The target is an HTH IS408-type domain-containing protein from Candidatus Kentron sp. TUN.

Target sequence: MQKIYEILRLEHEAKLSHGNIAKALGVSKGAVTKYVGLAQDRRIGWPLPEGQDDETLARLLLPSRKPVVGKVEPDYFWIHTELKRKGVTIQLLWAEYTATHGAAAYQYSRFCELYRHWRQ

Starting binder: QSRAEVERDIRRLFRAAAPYLEAEERRRIRAIIRAGRFSPRNRRQFRRYLAERLRELRREAAQ

Structure prediction before any mutation:
């Protein structure tokens, strides 16, 4: 998730610059500016109703995107464990993953990139 | 290229690779092919990786 709630909170309550918000939350300055601007364009008031989360805010702020099938995150522990078995390759695990999840499956290069990142 | 052509290529590549594959890998790839739940892009990508896997296996066998 994009930490949208915390971006808006720091903008409204802490009066931090967009650069300082980005540093505090570990996100890009461009993302901060984007979400603040989208919230203003959508006239999202502050404070927000209780229970608002990043999923809800993303839906409110990014309606110009057409609905797409989300991607299923690979089970990295499963991949790591299966790779120890003889005859098991990451290609095989990707093929099994995509056979299970169809259109919701990441393509092979992204699947491998996500696993590599997790393993570090 | 049509879905039928890609699927025919996949089956051809698997048949060629099967003698070189470890038993576990071969069995699981066969199950994947039978399941057939690929998007068009992922089906073509699976064909590409089977082609690459076959080249790798032949190279290793030629040494």
């Amino acid at each position: 998730m994009q930490k949208i709630y915390e971006i808006l909170r720091l903008e409204h309550e802490a009066k931090l610059s967009h650069g300082n918000i980005a540093k505090a939350l570990g996100v890009s300055k461009g993302a901060v500016t984007k979400y603040v601007g989208l919230a203003q364009d959508r006239r999202i008031g502050w404070p927000l109703p209780e229970g608002q989360d990043d999923e809800t805010l993303a839906r409110l702020l990014l309606p110009s995107r057409k609905p797409v099938v989300g991607k299923v995150e690979p089970d990295y522990f499963w991949i790591h464990t299966e790779l120890k078995r003889k005859g098991v390759t990451i290609q095989l695990l990707w093929a099994e993953y995509t056979a299970t999840h169809g259109a919701a499956a990441y393509q092979y290069s992204r699947f491998c990139e996500l696993y590599r990142h997790w393993r570090q | 290229q049509s879905r039928a052509e890609v699927e025919r290529d996949i089956r051809r590549l698997f048949r060629a690779a099967a003698p070189y594959l470890e038993a576990e890998e071969r069995r699981r790839i066969r199950a994947i092919i039978r399941a057939g739940r690929f998007s068009p892009r992922n089906r073509r990508q699976f064909r590409r990786y089977l082609a690459e896997r076959l080249r790798e296996l032949r190279r290793e066998a030629a040494q």

Every structure and outcome here reflects how a prediction model sees the interface, and none comes from a lab measurement.

## Trial 1: R28F

R28F makes predicted binding much weaker than in the starting design, our first baseline. R28, in the binder's second helix, forms salt bridges with target E82 and E96 and rests against L92 and E96, although the target's positive R85 is close by. Phenylalanine offers a greasy surface but no charge, and the variant cannot be placed reliably on the target. The salt bridges probably outweigh any repulsion from R85.

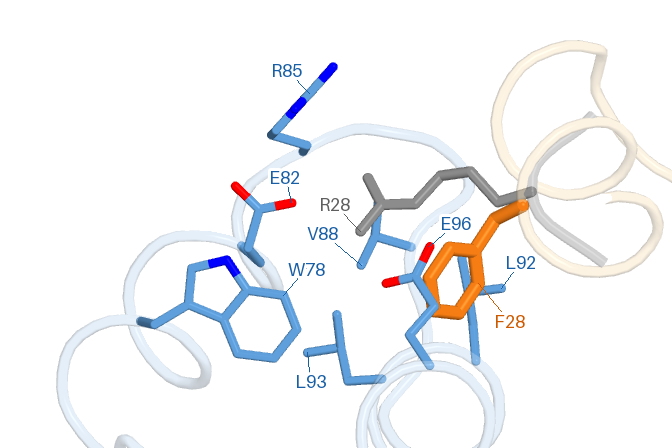
R28F overlaid on the baseline pose near target E82, R85 and E96, with the old side chain gray, the new one orange and target residues blue. The close-ups each come from a single predicted structure, whose polar contacts are dashed; the description keeps to bonds found in a majority of the models.

## Trial 2: I32R

With I32R, the modelled interface deteriorates sharply. Binder I32 lies a turn further along helix 2, against target A95, E96 and A99. An arginine might seem a good partner for E96, but no dependable pose emerges. A long, charged side chain is probably a poor fit against the alanines.

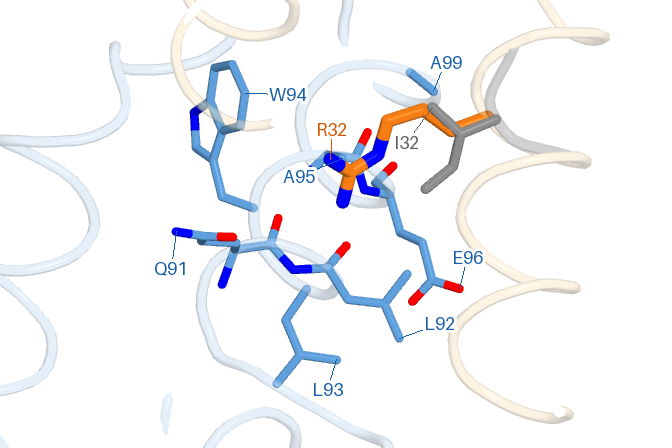
I32R overlaid on the baseline pose, with target A95, E96 and A99.

## Trial 3: R28P + F38L

The R28P + F38L variant is a far poorer predicted binder. Proline removes the salt bridges to target E82 and E96 and may distort helix 2, while leucine shrinks the binder loop residue that leans on target T98. The docking becomes uncertain, and the two changes' effects cannot be separated.

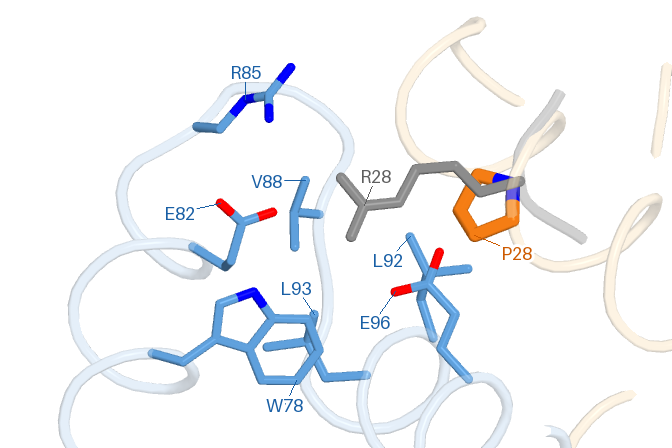
R28P superimposed on the baseline pose, with target E82, L92 and E96.

## Trial 4: R28G + R41A

Predicted binding is much weaker with R28G + R41A. Glycine gives up the binder's pairing with target E82 and E96 and tends to loosen helices. In helix 3, alanine cannot replace the hydrogen bond from R41 to target Q107. Either loss could explain why the binder has no well-defined position.

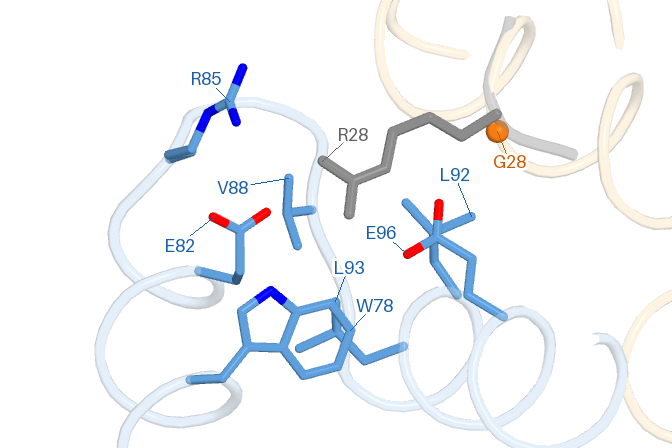
R28G overlaid on the baseline pose, with target E82, R85 and E96.

## Trial 5: Q45E + Y49L

Q45E + Y49L causes the modelled interface to deteriorate badly. In binder helix 3, Q45 lies against target W94 and hydrogen-bonds to the Y108 backbone, while Y49 meets target Q91. Glutamate lacks glutamine's hydrogen-bond donor, and leucine has less reach than tyrosine. Both are plausible costs, but the variant's pose is too doubtful to check.

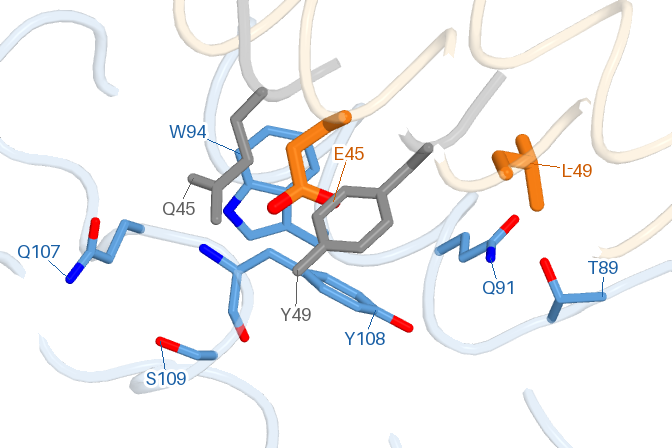
Q45E + Y49L superimposed on the baseline pose, with target Q91, W94 and Y108.

## Trial 6: R28W + I29Q

Combining R28W + I29Q gives a much poorer predicted binder. Tryptophan is bulky and cannot form salt bridges with target E82 and E96. Next door, binder I29 only grazes target L92, and glutamine makes that spot polar. No trustworthy pose results, and given trial 1, losing the arginine may be enough to explain it.

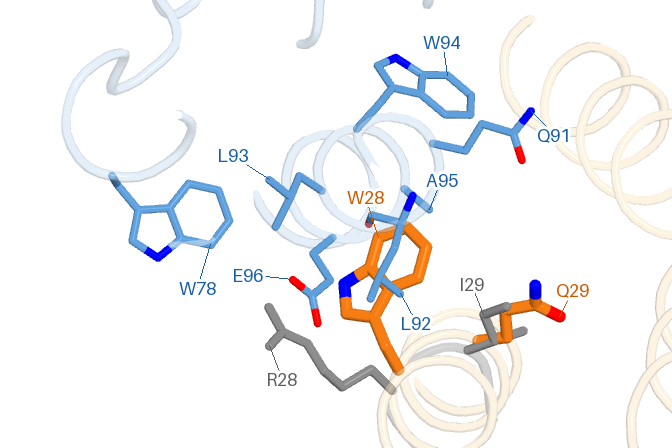
R28W + I29Q overlaid on the baseline pose, with target W78, L92 and E96.

## Trial 7: Q45M + F46Y

Q45M + F46Y makes predicted binding weaker. Methionine lacks the amide that binder Q45 offers to the backbone of target Y108. Binder F46 sits against target W94 and A95, a largely nonpolar patch where tyrosine's hydroxyl may be hard to accommodate. The new placement is uncertain, and neither change is tested alone.

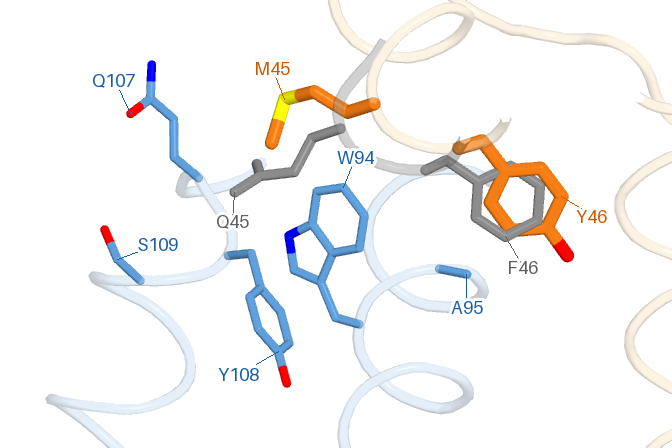
Q45M + F46Y with target W94, A95 and Y108.

## Trial 8: E24D + F46K

The modelled interface deteriorates greatly with E24D + F46K. Binder E24, in helix 2, forms a salt bridge with target R85, and aspartate keeps that charge on a shorter arm. Lysine puts a charge where an aromatic ring met target W94 and A95. Chemically it is the likelier culprit, though this paired trial yields no reliable pose to confirm that.

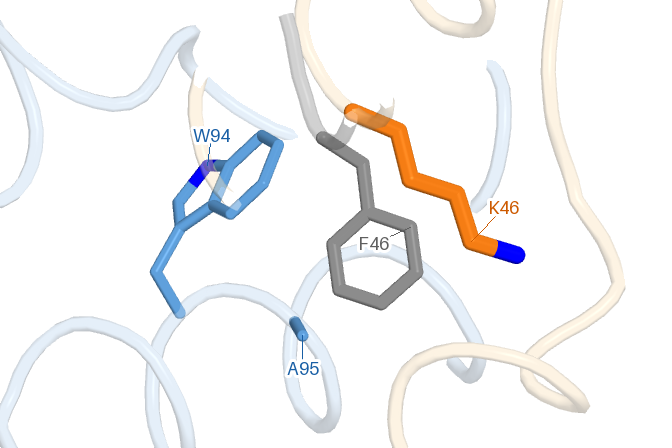
F46K overlaid on the baseline pose, with target W94 and A95.

## Trial 9: R37E + F38E

R37E + F38E is a far poorer predicted binder. These binder loop residues rest on target A99 and T98, respectively. The glutamates remove an aromatic ring and bring negative charge toward the target helix carrying E96. Either effect might account for the unsettled docking.

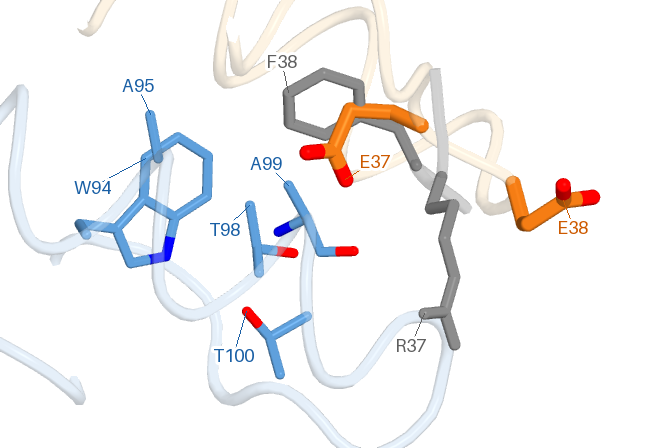
R37E + F38E superimposed on the baseline pose, with target T98, A99 and T100.

## Trial 10: E22N + E24D

With E22N + E24D, predicted binding is much stronger. Binder D24 keeps the salt bridge to target R85. In the preceding loop, E22 only brushes target K86, whereas N22 brushes G87 as well. Elsewhere, binder Y49 gains contact with target L92, and binder Q45 loses its hydrogen bond to the target Y108 backbone.

Shorter side chains may seat this end of the binder more comfortably, but these modest shifts do not fully explain so large a gain. Both changes carry forward into the new baseline.

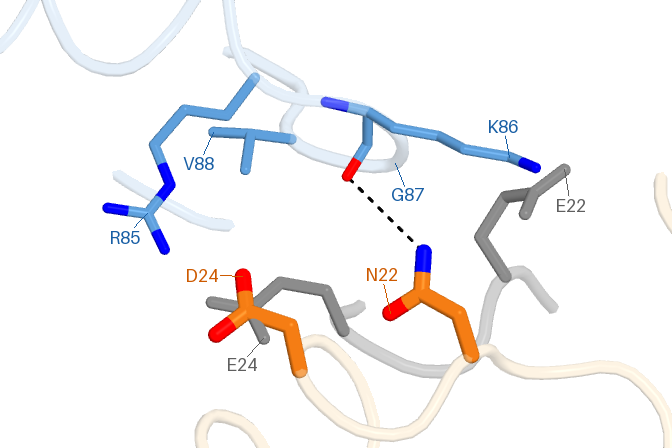
E22N + E24D with target R85, K86 and G87.

## Trial 11: Y49H

Y49H makes the modelled interface deteriorate steeply. In this baseline, binder Y49 lies against target Q91 and L92. Histidine is smaller and more polar, so it may fail to maintain that packing in this setting, although the pose is too uncertain to tell.

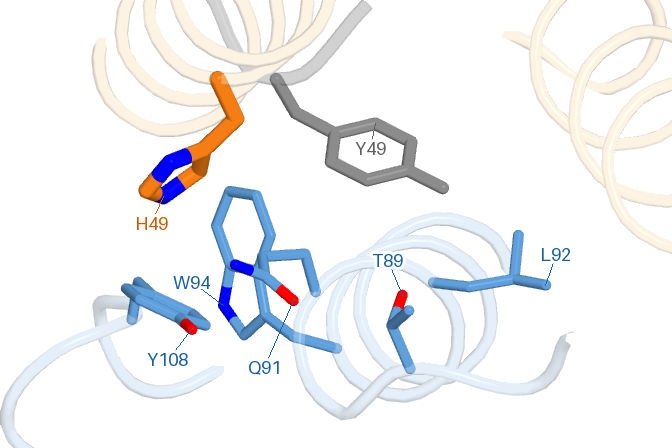
Y49H with target Q91, L92, W94 and Y108.

## Trial 12: A35F + R37W

Predicted binding becomes far weaker with A35F + R37W. Binder A35, in helix 2, and loop residue R37 both touch target A99, and R37 also hydrogen-bonds to the target T100 backbone. Large rings may crowd this spot or disrupt that bond, and the variant finds no convincing placement.

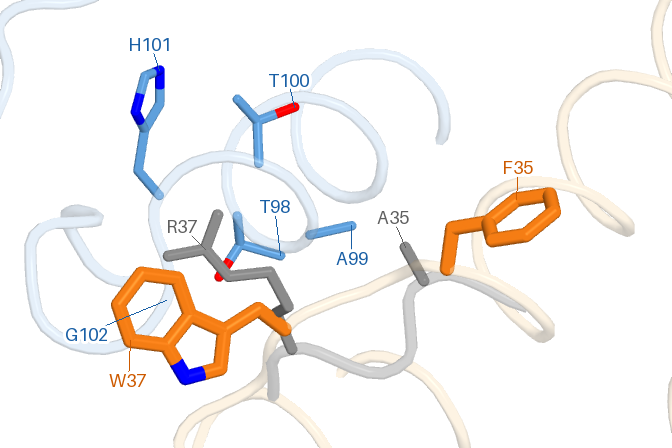
A35F + R37W with target A99, T100 and G102.

## Trial 13: N22H

N22H yields a much poorer predicted binder. The light touch of binder N22 on target K86 and G87 disappears, and histidine makes no lasting contact. Binder E25 also loses target G87, and binder Y49 loses target L92, while a backbone hydrogen bond appears between binder R37 and target G102. This suggests that position 22 influences how the whole binder sits.

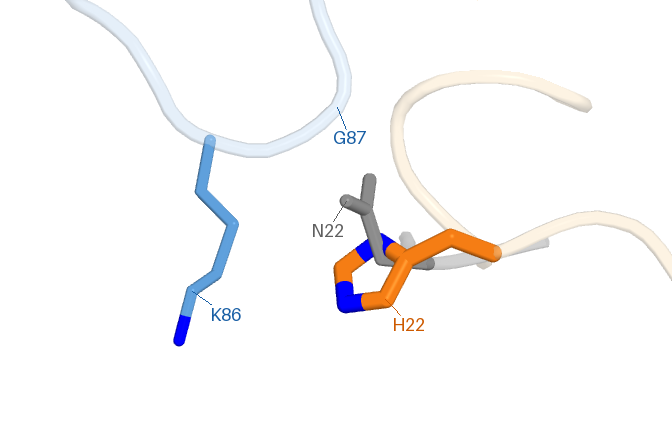
N22H with target K86 and G87.

## Trial 14: R28W + F38N

Under R28W + F38N, the modelled interface deteriorates severely. The binder again gives up the charge that pairs with target E82 and E96, and a small polar side chain replaces its ring against target T98. The docking is unreliable, as with the earlier R28 replacements, though F38N may contribute.

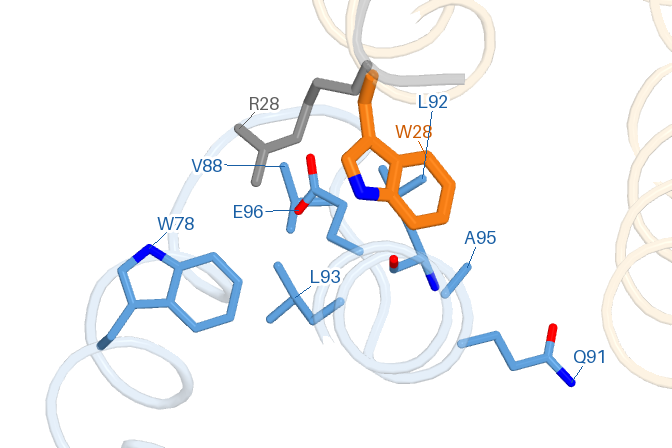
R28W overlaid on the baseline pose, with target W78, L92 and E96.

## Trial 15: Y49A

Y49A leaves predicted binding much weaker. Where the binder's tyrosine covers target Q91 and L92, alanine scarcely reaches Q91. Binder F46 picks up contact with target W94, apparently too little to compensate. Position 49 seems to need enough bulk to span the gap.

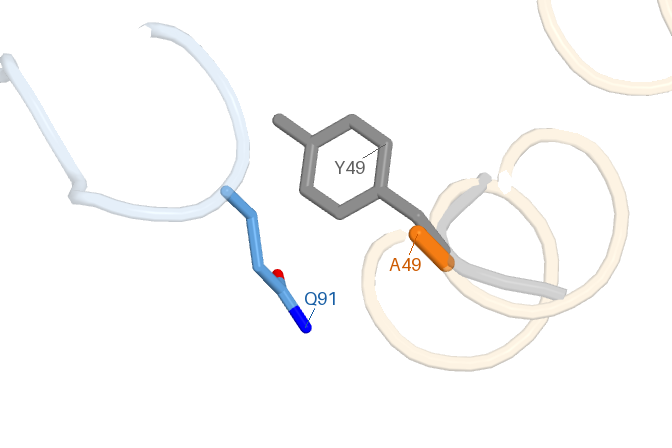
Y49A with target Q91, the baseline binder overlaid on the new pose.

## Trial 16: I32V

The modelled interface improves with I32V. Binder V32 touches target A95, E96 and A99, just as isoleucine does, so the contacts alone do not explain the gain. Valine remains branched and nonpolar with one carbon fewer, which may fit better against the alanines. This change joins the baseline.

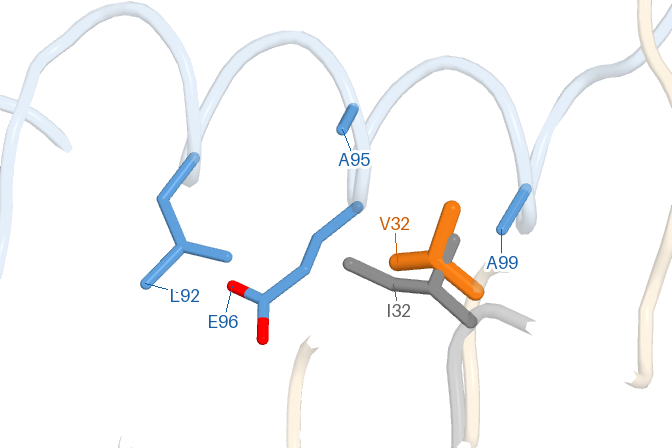
I32V with target L92, A95, E96 and A99.

## Trial 17: E7D + Y49H

E7D + Y49H produces a better predicted binder, and both changes are kept. Binder position 7, in helix 1, has no persistent target contact before or after. Binder Y49 now rests only on target Q91, whereas H49 reaches Q91, W94 and Y108, plausibly because its compact ring fits beside those aromatics.

The same Y49H change fares badly in trial 11. The difference could come from V32, D7 or both, so histidine cannot take the credit alone.

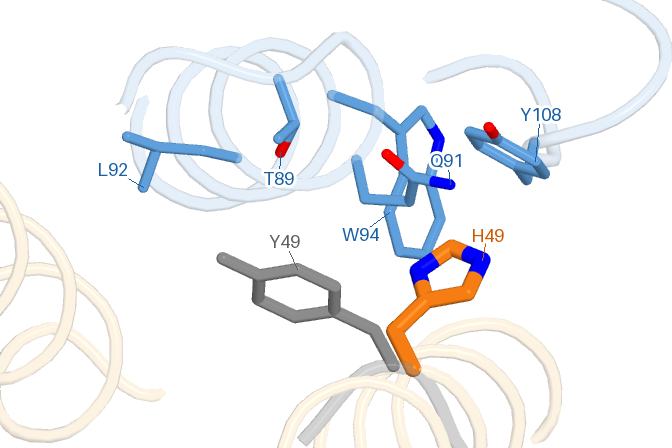
Y49H with target Q91, W94 and Y108.

## What this target wants

The best design carries E7D + E22N + E24D + I32V + Y49H. It is a far better predicted binder than the start, with a confidently modelled interface.

Final binder: QSRAEVDRDIRRLFRAAAPYLNADERRRIRAVIRAGRFSPRNRRQFRRHLAERLRELRREAAQ

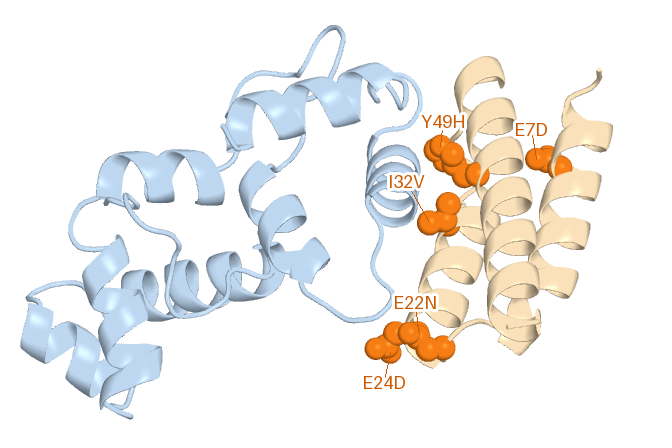
The final complex, with the target pale blue, the binder pale orange and side chains that differ from the start as orange spheres.

On binder helix 2, the predictions favor matched charges and compact packing: arginine at 28 for target E82 and E96, an acid at 24 for target R85, and valine at 32 against target A95 and A99. Just before that helix, they favor asparagine at 22, paired with aspartate at 24.

In the following loop, the best design retains R37 and F38 along target T98 to G102. On helix 3, R41 hydrogen-bonds to target Q107, while N42, Q45 and F46 cover target W94, A95 and Y108. Support for these individual residues is thinner, since N42 is never varied and the others change only in pairs. Binder position 49 appears to want a ring, with the choice of tyrosine or histidine depending on the rest of the sequence.

The predictions argue against replacing binder R28, or placing arginine at 32, histidine at 22 or alanine at 49. More tentatively, they disfavor a charge at 46, acids at 37 and 38, and large aromatics at 35 and 37.